# Side-chain substitutions in a nanobody against an AlpA family protein

The target is an AlpA family phage regulatory protein from Burkholderiaceae.

Target sequence: MEHQTNAVALHRLPYVCQLTGLRKSTIYSMMRNGEFPRPVQIGRRAVAWRQGDLDAWICTRRPAALPAANALGRRLARNGAVSTENQ

Starting nanobody, numbered sequentially along the chain: QVQLVQSGGGLVQAGGSLRLSCAASVRLSSINVMGWYRQAPGKQRELVADITSSGSTYYADSGKGRFTISRDNAKNTVYLQMNRLKPEDTAVYYCHAGRWSAYYPPAWGQGTQVTVSS

Backbone model:
């Protein structure tokens, strides 16, 4: 029941930034590179994104690469502070 | 509706190579992501690799370093080069094409058997 109104929703840029966690500049850069859905025109100088197009894009996101080993957290000079572990 | 026609599978000995091809019925510029999934008997279908229209690639860990995905816009075709094949790579490989649009559902190829003998 909660999903009955989402299929045709149009969203302006502030909502899209909130939905994706991306900044405005990133969204426009990604559109230029073909990495983000293009909006539809809803007025003479106004655009919005279809919820369905955003959902399709979300479904193609891939897991992030894991960072290389925890080198930063384990880059100890040999100072001997290593084993202050508590319970 | 996008149609995807696969070719290039078959039987190969361990350590060998195969190249899979996937031809699309539409221009690749109208497809946001293409790639391959694979499914071994009794296992879930898993992503192998994909490539976006801008050329960004993703490889699952199982094939990283051995597989290379590429696209040829002139032939409307995406390729998966699989090197140093292992028996664990034995599966049916499915080409996949996705658009970021509610109006165009994702498309799948017919499947191609890859069998790697030890």
């Amino acid at each position: 029941m909660e999903h009955q109104t989402n299929a045709v929703a149009l969203h302006r840029l502030p909502y899209v930034c909130q939905l994706t966690g991306l900044r405005k500049s990133t969204i426009y850069s990604m559109m230029r590179n073909g990495e983000f859905p293009r909006p539809v025109q809803i007025g003479r100088r106004a655009v919005a994104w279809r919820q369905g197009d955003l959902d399709a894009w979300i479904c193609t996101r891939r897991p992030a690469a894991l960072p290389a080993a925890n080198a930063l957290g384990r880059r100890l000079a040999r100072n001997g502070a290593v084993s202050t572990e508590n319970q | 509706q996008v149609q995807l026609v696969q070719s290039g599978g078959g039987l190969v000995q361990a350590g060998g190579s195969l190249r899979l091809s996937c031809a699309a019925s539409v221009r690749l510029s109208s497809i946001n992501v293409m790639g391959w999934y694979r499914q071994a008997p009794g296992k879930q279908r898993e992503l192998v690799a994909d490539i976006t229209s801008s050329g960004s690639t993703y490889y699952a860990d199982s094939g990283k370093g051995r597989f290379t995905i590429s696209r040829d816009n002139a032939k409307n075709t995406v390729y998966l080069q699989m090197n140093r094949l292992k028996p664990e790579d034995t599966a049916v490989y499915y080409c996949h094409a996705g658009r970021w649009s509610a109006y165009y559902p994702p498309a799948w190829g017919q499947g191609t058997q890859v069998t790697v003998s030890s």

All structures and effects on binding described here are computed rather than measured.

## 1. R99F

The starting nanobody is the first template, the best design so far, on which substitutions are made. R99F replaces its CDR3 residue Arg99, which only grazes target Ala56. Modeling suggests that the binder loses affinity upon this substitution. The variant cannot be placed reliably, and so marginal a contact does not explain the loss.

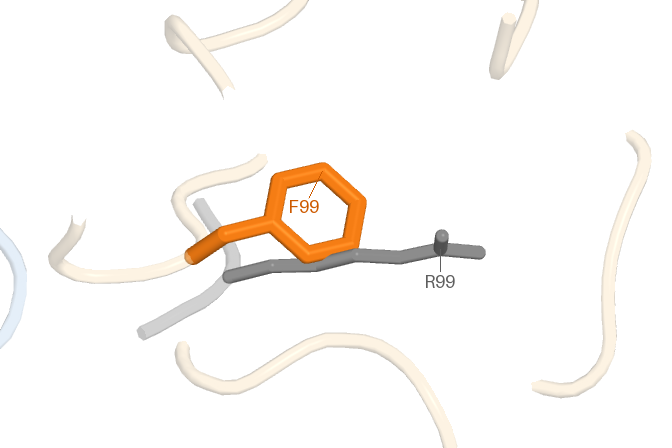
R99F laid onto the template's pose, with the old side chain gray and the new one orange; target residues, blue elsewhere, are too distant to be drawn. Only one of the repeated predictions is pictured each time, with dashes for its possible hydrogen bonds; a bond that most other predictions lack is treated as absent in the text.

## 2. S53D

In CDR2, Ser53 hydrogen-bonds to the backbone of target Gly34. In the prediction, S53D seems unfavorable to binding, and the serine stays. No dependable pose emerges. Aspartate lacks serine's hydroxyl donor and would bring negative charge near target Glu35, either of which may be costly.

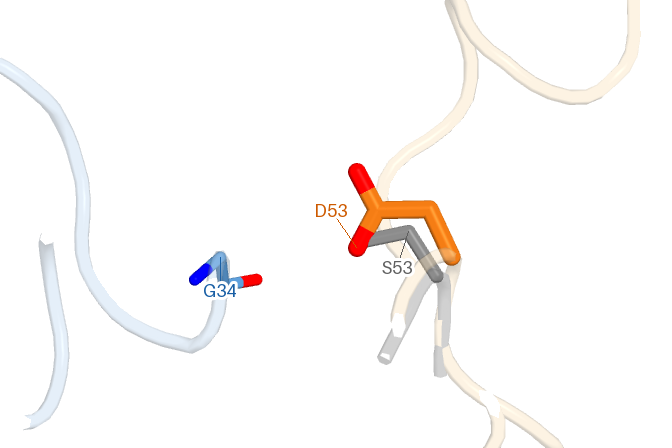
S53D beside target Gly34.

## 3. D50L/S53A/Y58D/S101D

Binder Asp50 forms a salt bridge with target Arg62, while Tyr58 rests against that arginine and target Pro63. Ser53 bonds to target Gly34, and Ser101 skims target Asp53 and Ala56. This variant is predicted to perform far worse than the template. Its placement is uncertain. Removing both a countercharge and an aromatic partner from target Arg62 is a plausible cause, although no substitution is isolated.

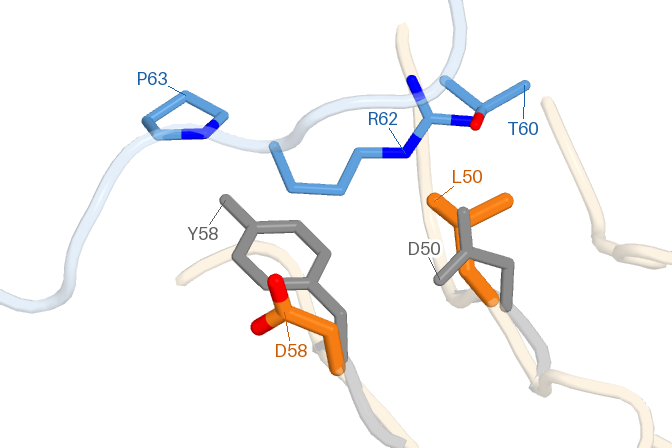
Y58D and D50L laid onto the template's pose, with target Thr60, Arg62 and Pro63.

## 4. V33F/S56L/R99T/Y103W

Binder Val33, in CDR1, lies against target Thr60, and Tyr103 against target Arg50. Ser56 and Arg99 make glancing contact with target Glu35 and Ala56, respectively. Modeling suggests a large loss of affinity, so the template is unchanged. Three side chains grow and may crowd the interface, but without a trustworthy pose the cause remains open.

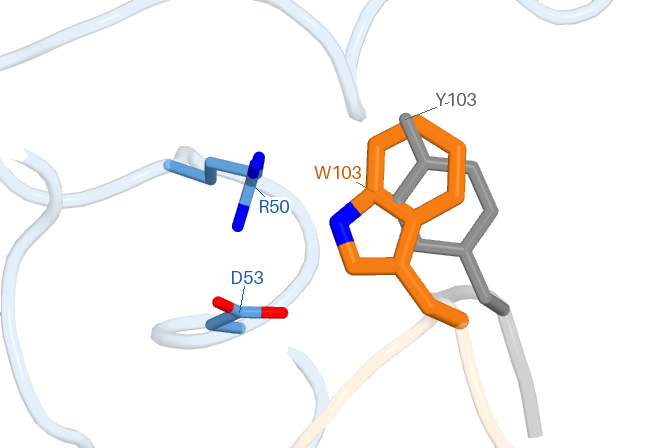
Y103W with target Arg50 and Asp53.

## 5. V33Y

V33Y puts an aromatic ring where binder Val33 meets target Thr60. It seems inconsequential for predicted binding and is not carried forward. Tyr33 contacts the same threonine, which suggests that the position has room for a larger residue but offers it little more.

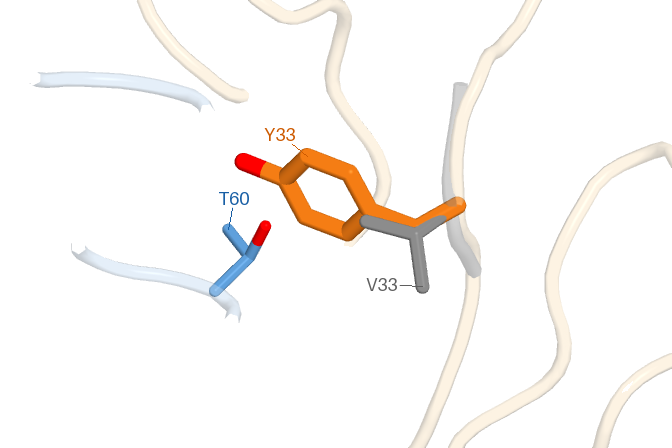
V33Y next to target Thr60.

## 6. Y58L

Leucine replaces binder Tyr58, whose ring lies on target Arg62 and Pro63. The Y58L variant is expected to perform far worse than the template. No convincing complex is obtained. A flat aromatic face can stack on both arginine and proline, and branched leucine probably cannot reproduce that fit through hydrophobicity alone.

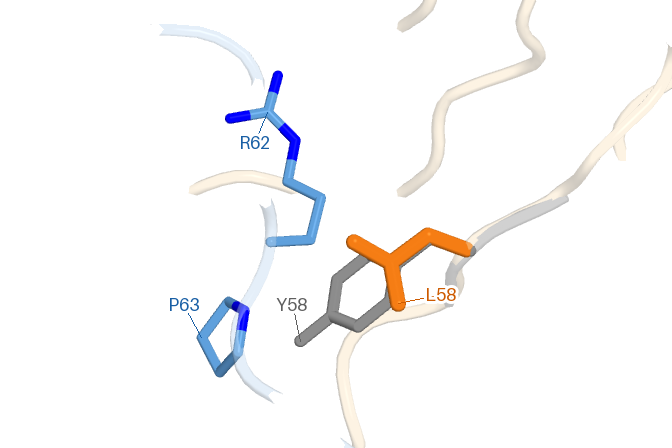
Y58L laid onto the template's pose, with target Arg62 and Pro63.

## 7. Y103E

Y103E exchanges the binder ring that leans on target Arg50 for a carboxylate. Modeling suggests that the binder retains its affinity, and the template stays as it is. Glu103 forms a salt bridge with target Arg50, apparently worth about as much as the packing it replaces.

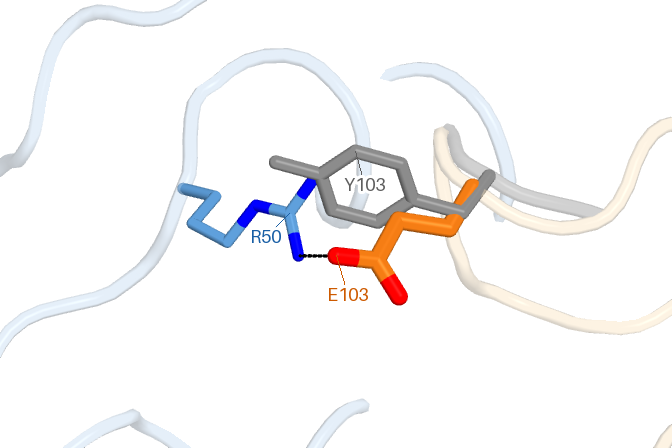
Y103E with target Arg50.

## 8. S54G

Binder Ser54 sits against target Glu35 and hydrogen-bonds to it. S54G seems highly favorable to predicted binding, and this design becomes the template. Gly54 makes a backbone-to-backbone hydrogen bond with target Gly34, and binder Ser56 gains a backbone hydrogen bond to target Glu35. Glycine's small size and conformational freedom probably let CDR2 settle against this target loop.

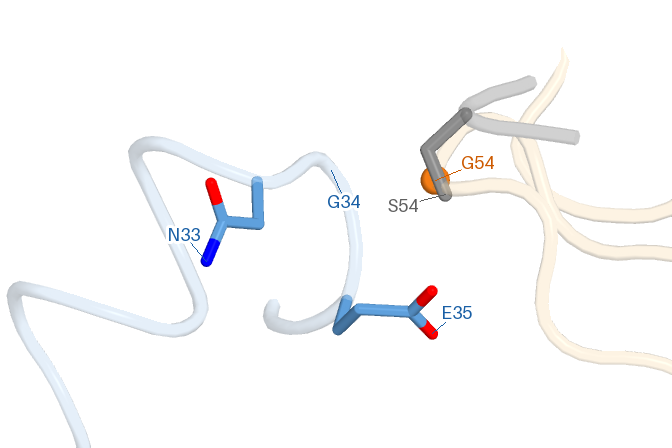
S54G with target Asn33, Gly34 and Glu35.

## 9. G54S/W100Y/S101N/A102P

This design reverts Gly54, the partner of target Gly34, and alters CDR3. There Trp100 nestles among target Gly34, Glu35, Phe36, Pro37, Ala56 and Trp57 and hydrogen-bonds to target Thr60. Ser101 brushes target Gly52, Asp53 and Ala56, while Ala102 contacts target Gly52 and bonds through its backbone to target Asp53.

The variant is predicted to perform far worse than the template. Its pose is unresolved. The reversion presumably forfeits the previous gain, tyrosine covers less surface than tryptophan, and proline has no backbone NH to donate, but these effects cannot be separated.

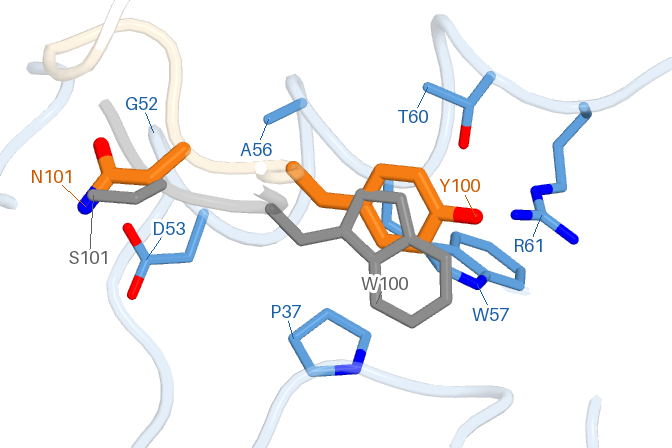
W100Y and S101N laid onto the template's pose, with target residues including Pro37, Asp53, Ala56, Trp57 and Thr60.

## 10. Y58L

Y58L recurs, now in the Gly54 template, where Tyr58 still rests on target Arg62 and Pro63. Modeling again suggests a large loss of affinity, with no reliable pose. The improved CDR2 loop apparently does not make the ring dispensable.

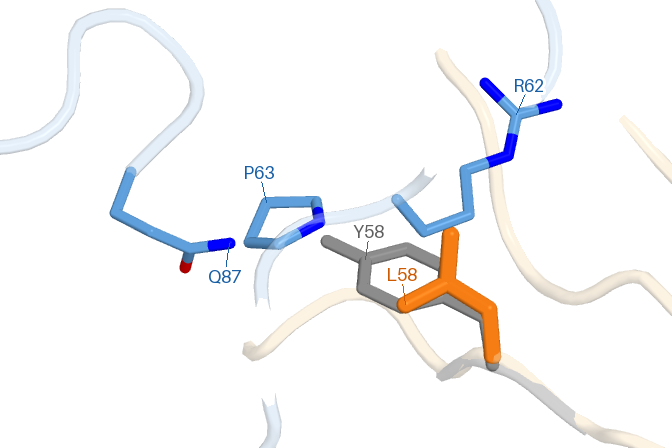
Y58L laid onto the template's pose, with target Arg62, Pro63 and Gln87.

## 11. W100F

Binder Trp100 spans the target's Gly34–Pro37 loop and the helix bearing Ala56, Trp57 and Thr60. W100F seems unfavorable to modeled binding and is not kept. Phe100 contacts target Glu35, Phe36, Pro37, Trp57 and Thr60, but lacks the Thr60 hydrogen bond and the packing against Gly34 and Ala56. Binder Asn32 gains a bond to the target Gly34 backbone, while binder Gly54 and Ser56 lose their backbone bonds. The indole's size and NH donor may therefore also help keep CDR2 in register.

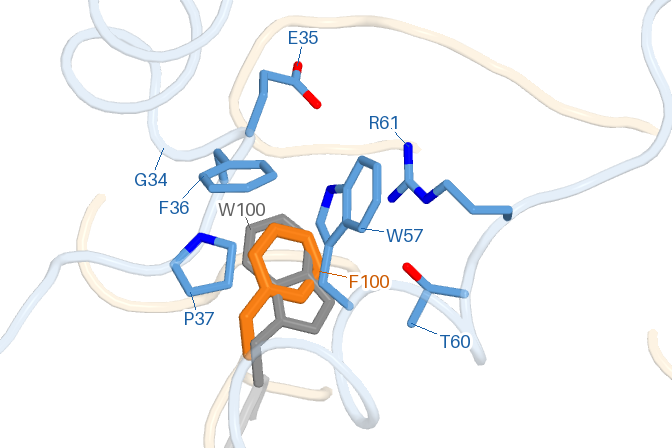
W100F among target Gly34 to Pro37, Trp57, Thr60 and Arg61.

## 12. T52K/S53E/G54I/W100F

Binder Thr52 contacts and hydrogen-bonds to target Glu35, Ser53 and Gly54 bond to the target Gly34 backbone, and Trp100 bridges the target's loop and helix. The variant is computed to perform far worse than the template. No binding mode is well supported. W100F is already detrimental alone, and bulkier residues in the closely fitted CDR2 loop probably add to the loss.

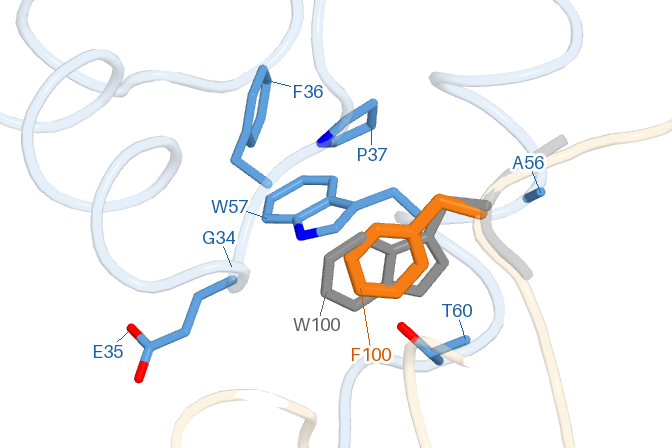
W100F with target Gly34 to Pro37, Ala56, Trp57 and Thr60.

## 13. A102W

Binder Ala102 touches target Gly52 and makes a backbone hydrogen bond to target Asp53. Modeling suggests that, upon A102W, the binder gains affinity, and this design becomes the template. Trp102 keeps both interactions and also reaches target Ala7, Val8 and Arg50, although binder Tyr103 no longer packs against that arginine. Covering a largely nonpolar patch beyond alanine's reach likely accounts for the gain.

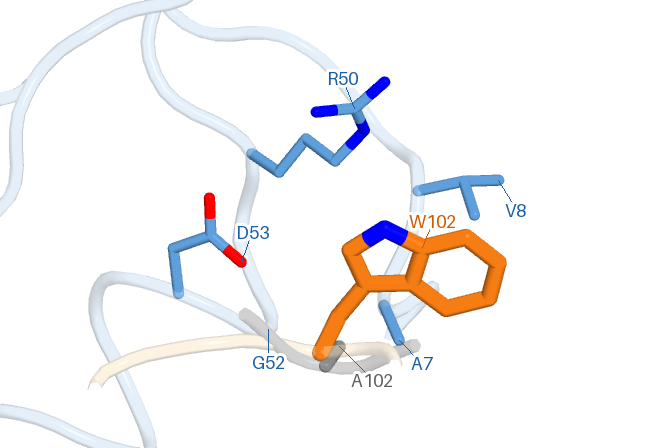
A102W with target Ala7, Val8, Arg50, Gly52 and Asp53.

## 14. G55L/S56Y/Y58W/R99Y

Binder Gly55 grazes target Glu35, to which Ser56 bonds through both backbone and side chain. Tyr58 lies on target Arg62 and Pro63, and Arg99 skims target Ala56. The combination seems strongly unfavorable to predicted binding and is dropped.

Trp58 keeps the packing and adds a hydrogen bond to the target Pro63 backbone, while Leu55 and Tyr99 remain peripheral. Tyr56, however, merely leans on target Glu35, Gly54 loses its bond to target Gly34, and Trp100 loses its packing against target Ala56. Disruption of the CDR2 hydrogen bonds is the likeliest explanation.

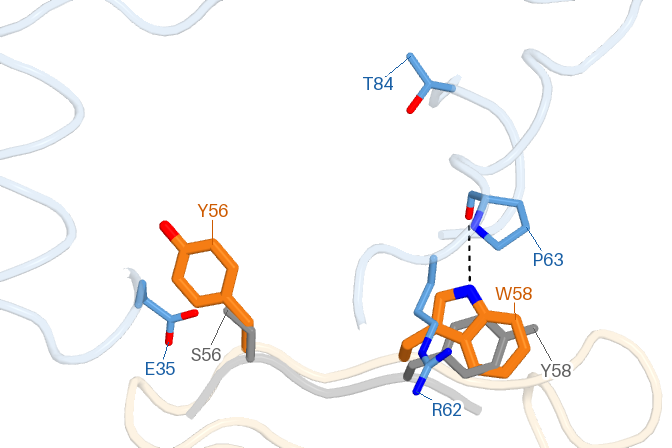
Y58W and S56Y with target Glu35, Arg62, Pro63 and Thr84.

## 15. S56T

S56T adds a methyl group to binder Ser56, a hydrogen-bond partner of target Glu35. The variant is predicted to perform on par with the template, which keeps serine. Thr56 preserves the side-chain bond but not the backbone one. Added packing of binder Val33 against target Thr60, and of Thr52 against target Glu35, may compensate.

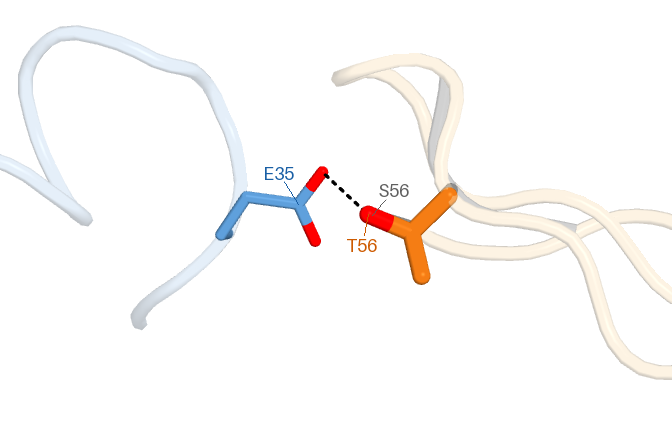
S56T beside target Glu35.

## 16. V33I/S53R/Y58F/S101N

In this template Val33 only just reaches target Thr60, Ser53 bonds to target Gly34, Tyr58 covers target Arg62 and Pro63, and Ser101 brushes target Gly52, Asp53 and Ala56. Modeling suggests a large loss of affinity, and the template stands.

Ile33 packs against target Thr60 and Phe58 keeps the ring's contacts, but the pose shifts. Binder Arg53 and Gly54 make no hydrogen bonds to target Gly34, Ser56 switches from target Glu35 to Arg62, and framework Leu47 loses its contact with that arginine. A long side chain at position 53 may push CDR2 away, though S53R is not tested alone.

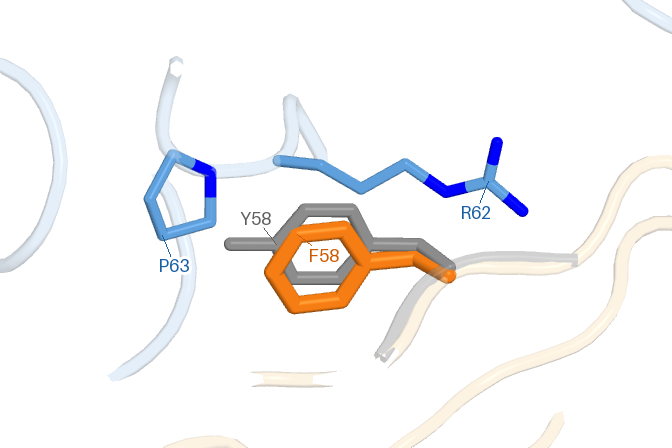
Y58F with target Arg62 and Pro63, the template laid onto the variant's pose.

## 17. Y58W/Y59H/R99F/S101I

Binder Tyr58 rests on target Arg62 and Pro63, whereas Tyr59 has no persistent target contact. Arg99 and Ser101 lightly touch the target helix around Ala56. Together the substitutions seem favorable to predicted binding, and all four enter the template.

Trp58 retains the packing and hydrogen-bonds to the target Pro63 backbone. His59, Phe99 and Ile101 only graze target Asn86, Ala56 and Asp53, respectively, and Trp100 loses its packing against target Gly34. The new bond is a plausible contributor, but no single substitution can be credited. Y58W also occurs in the much poorer design 14, and R99F alone is unfavorable in design 1, so context appears to matter.

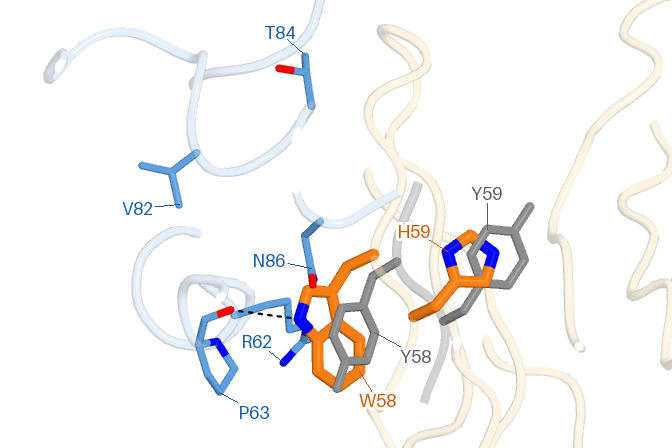
Y58W and Y59H with target Arg62, Pro63, Val82, Thr84 and Asn86.

## What the target asks of a binder

The best design overall is design 17, which carries S54G/Y58W/Y59H/R99F/S101I/A102W. It is predicted to bind far better than the starting nanobody, through a confidently modeled interface.

Final sequence: QVQLVQSGGGLVQAGGSLRLSCAASVRLSSINVMGWYRQAPGKQRELVADITSGGSTWHADSGKGRFTISRDNAKNTVYLQMNRLKPEDTAVYYCHAGFWIWYYPPAWGQGTQVTVSS

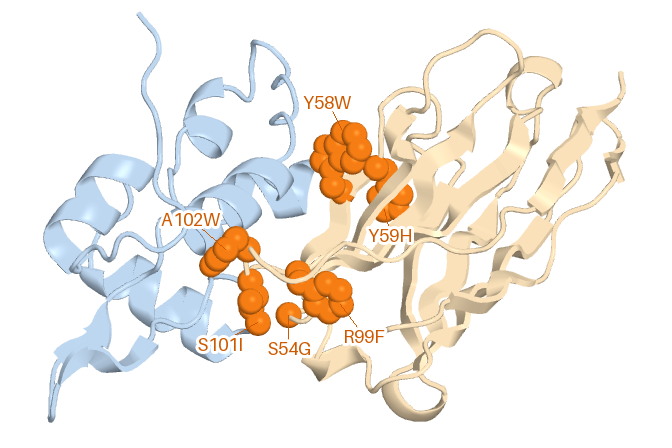
The final complex, with the target pale blue, the binder pale orange and side chains that differ from the start as orange spheres.

The predictions favor three aromatic anchors on the binder. Trp100 bridges the target's Glu35–Pro37 loop and the neighboring helix, bonding to target Thr60. Trp102 covers target Ala7, Val8, Arg50 and Gly52. Tyrosine or tryptophan at position 58 lies on target Pro63 and Arg62, and binder Leu47 and Asp50 supply that arginine with further packing and a countercharge.

Opposite target Gly34 and Glu35, the models prefer a compact hydrogen-bonding CDR2, with glycine at 54 and small hydroxyl-bearing residues at 52, 53 and 56. Binder positions 33 and 103 appear more permissive, accepting tyrosine and glutamate, respectively, without benefit. The predictions argue against leucine at 58, a smaller ring at 100 and aspartate at 53 and, on the less direct evidence of combined substitutions, against bulky side chains across positions 52 to 56.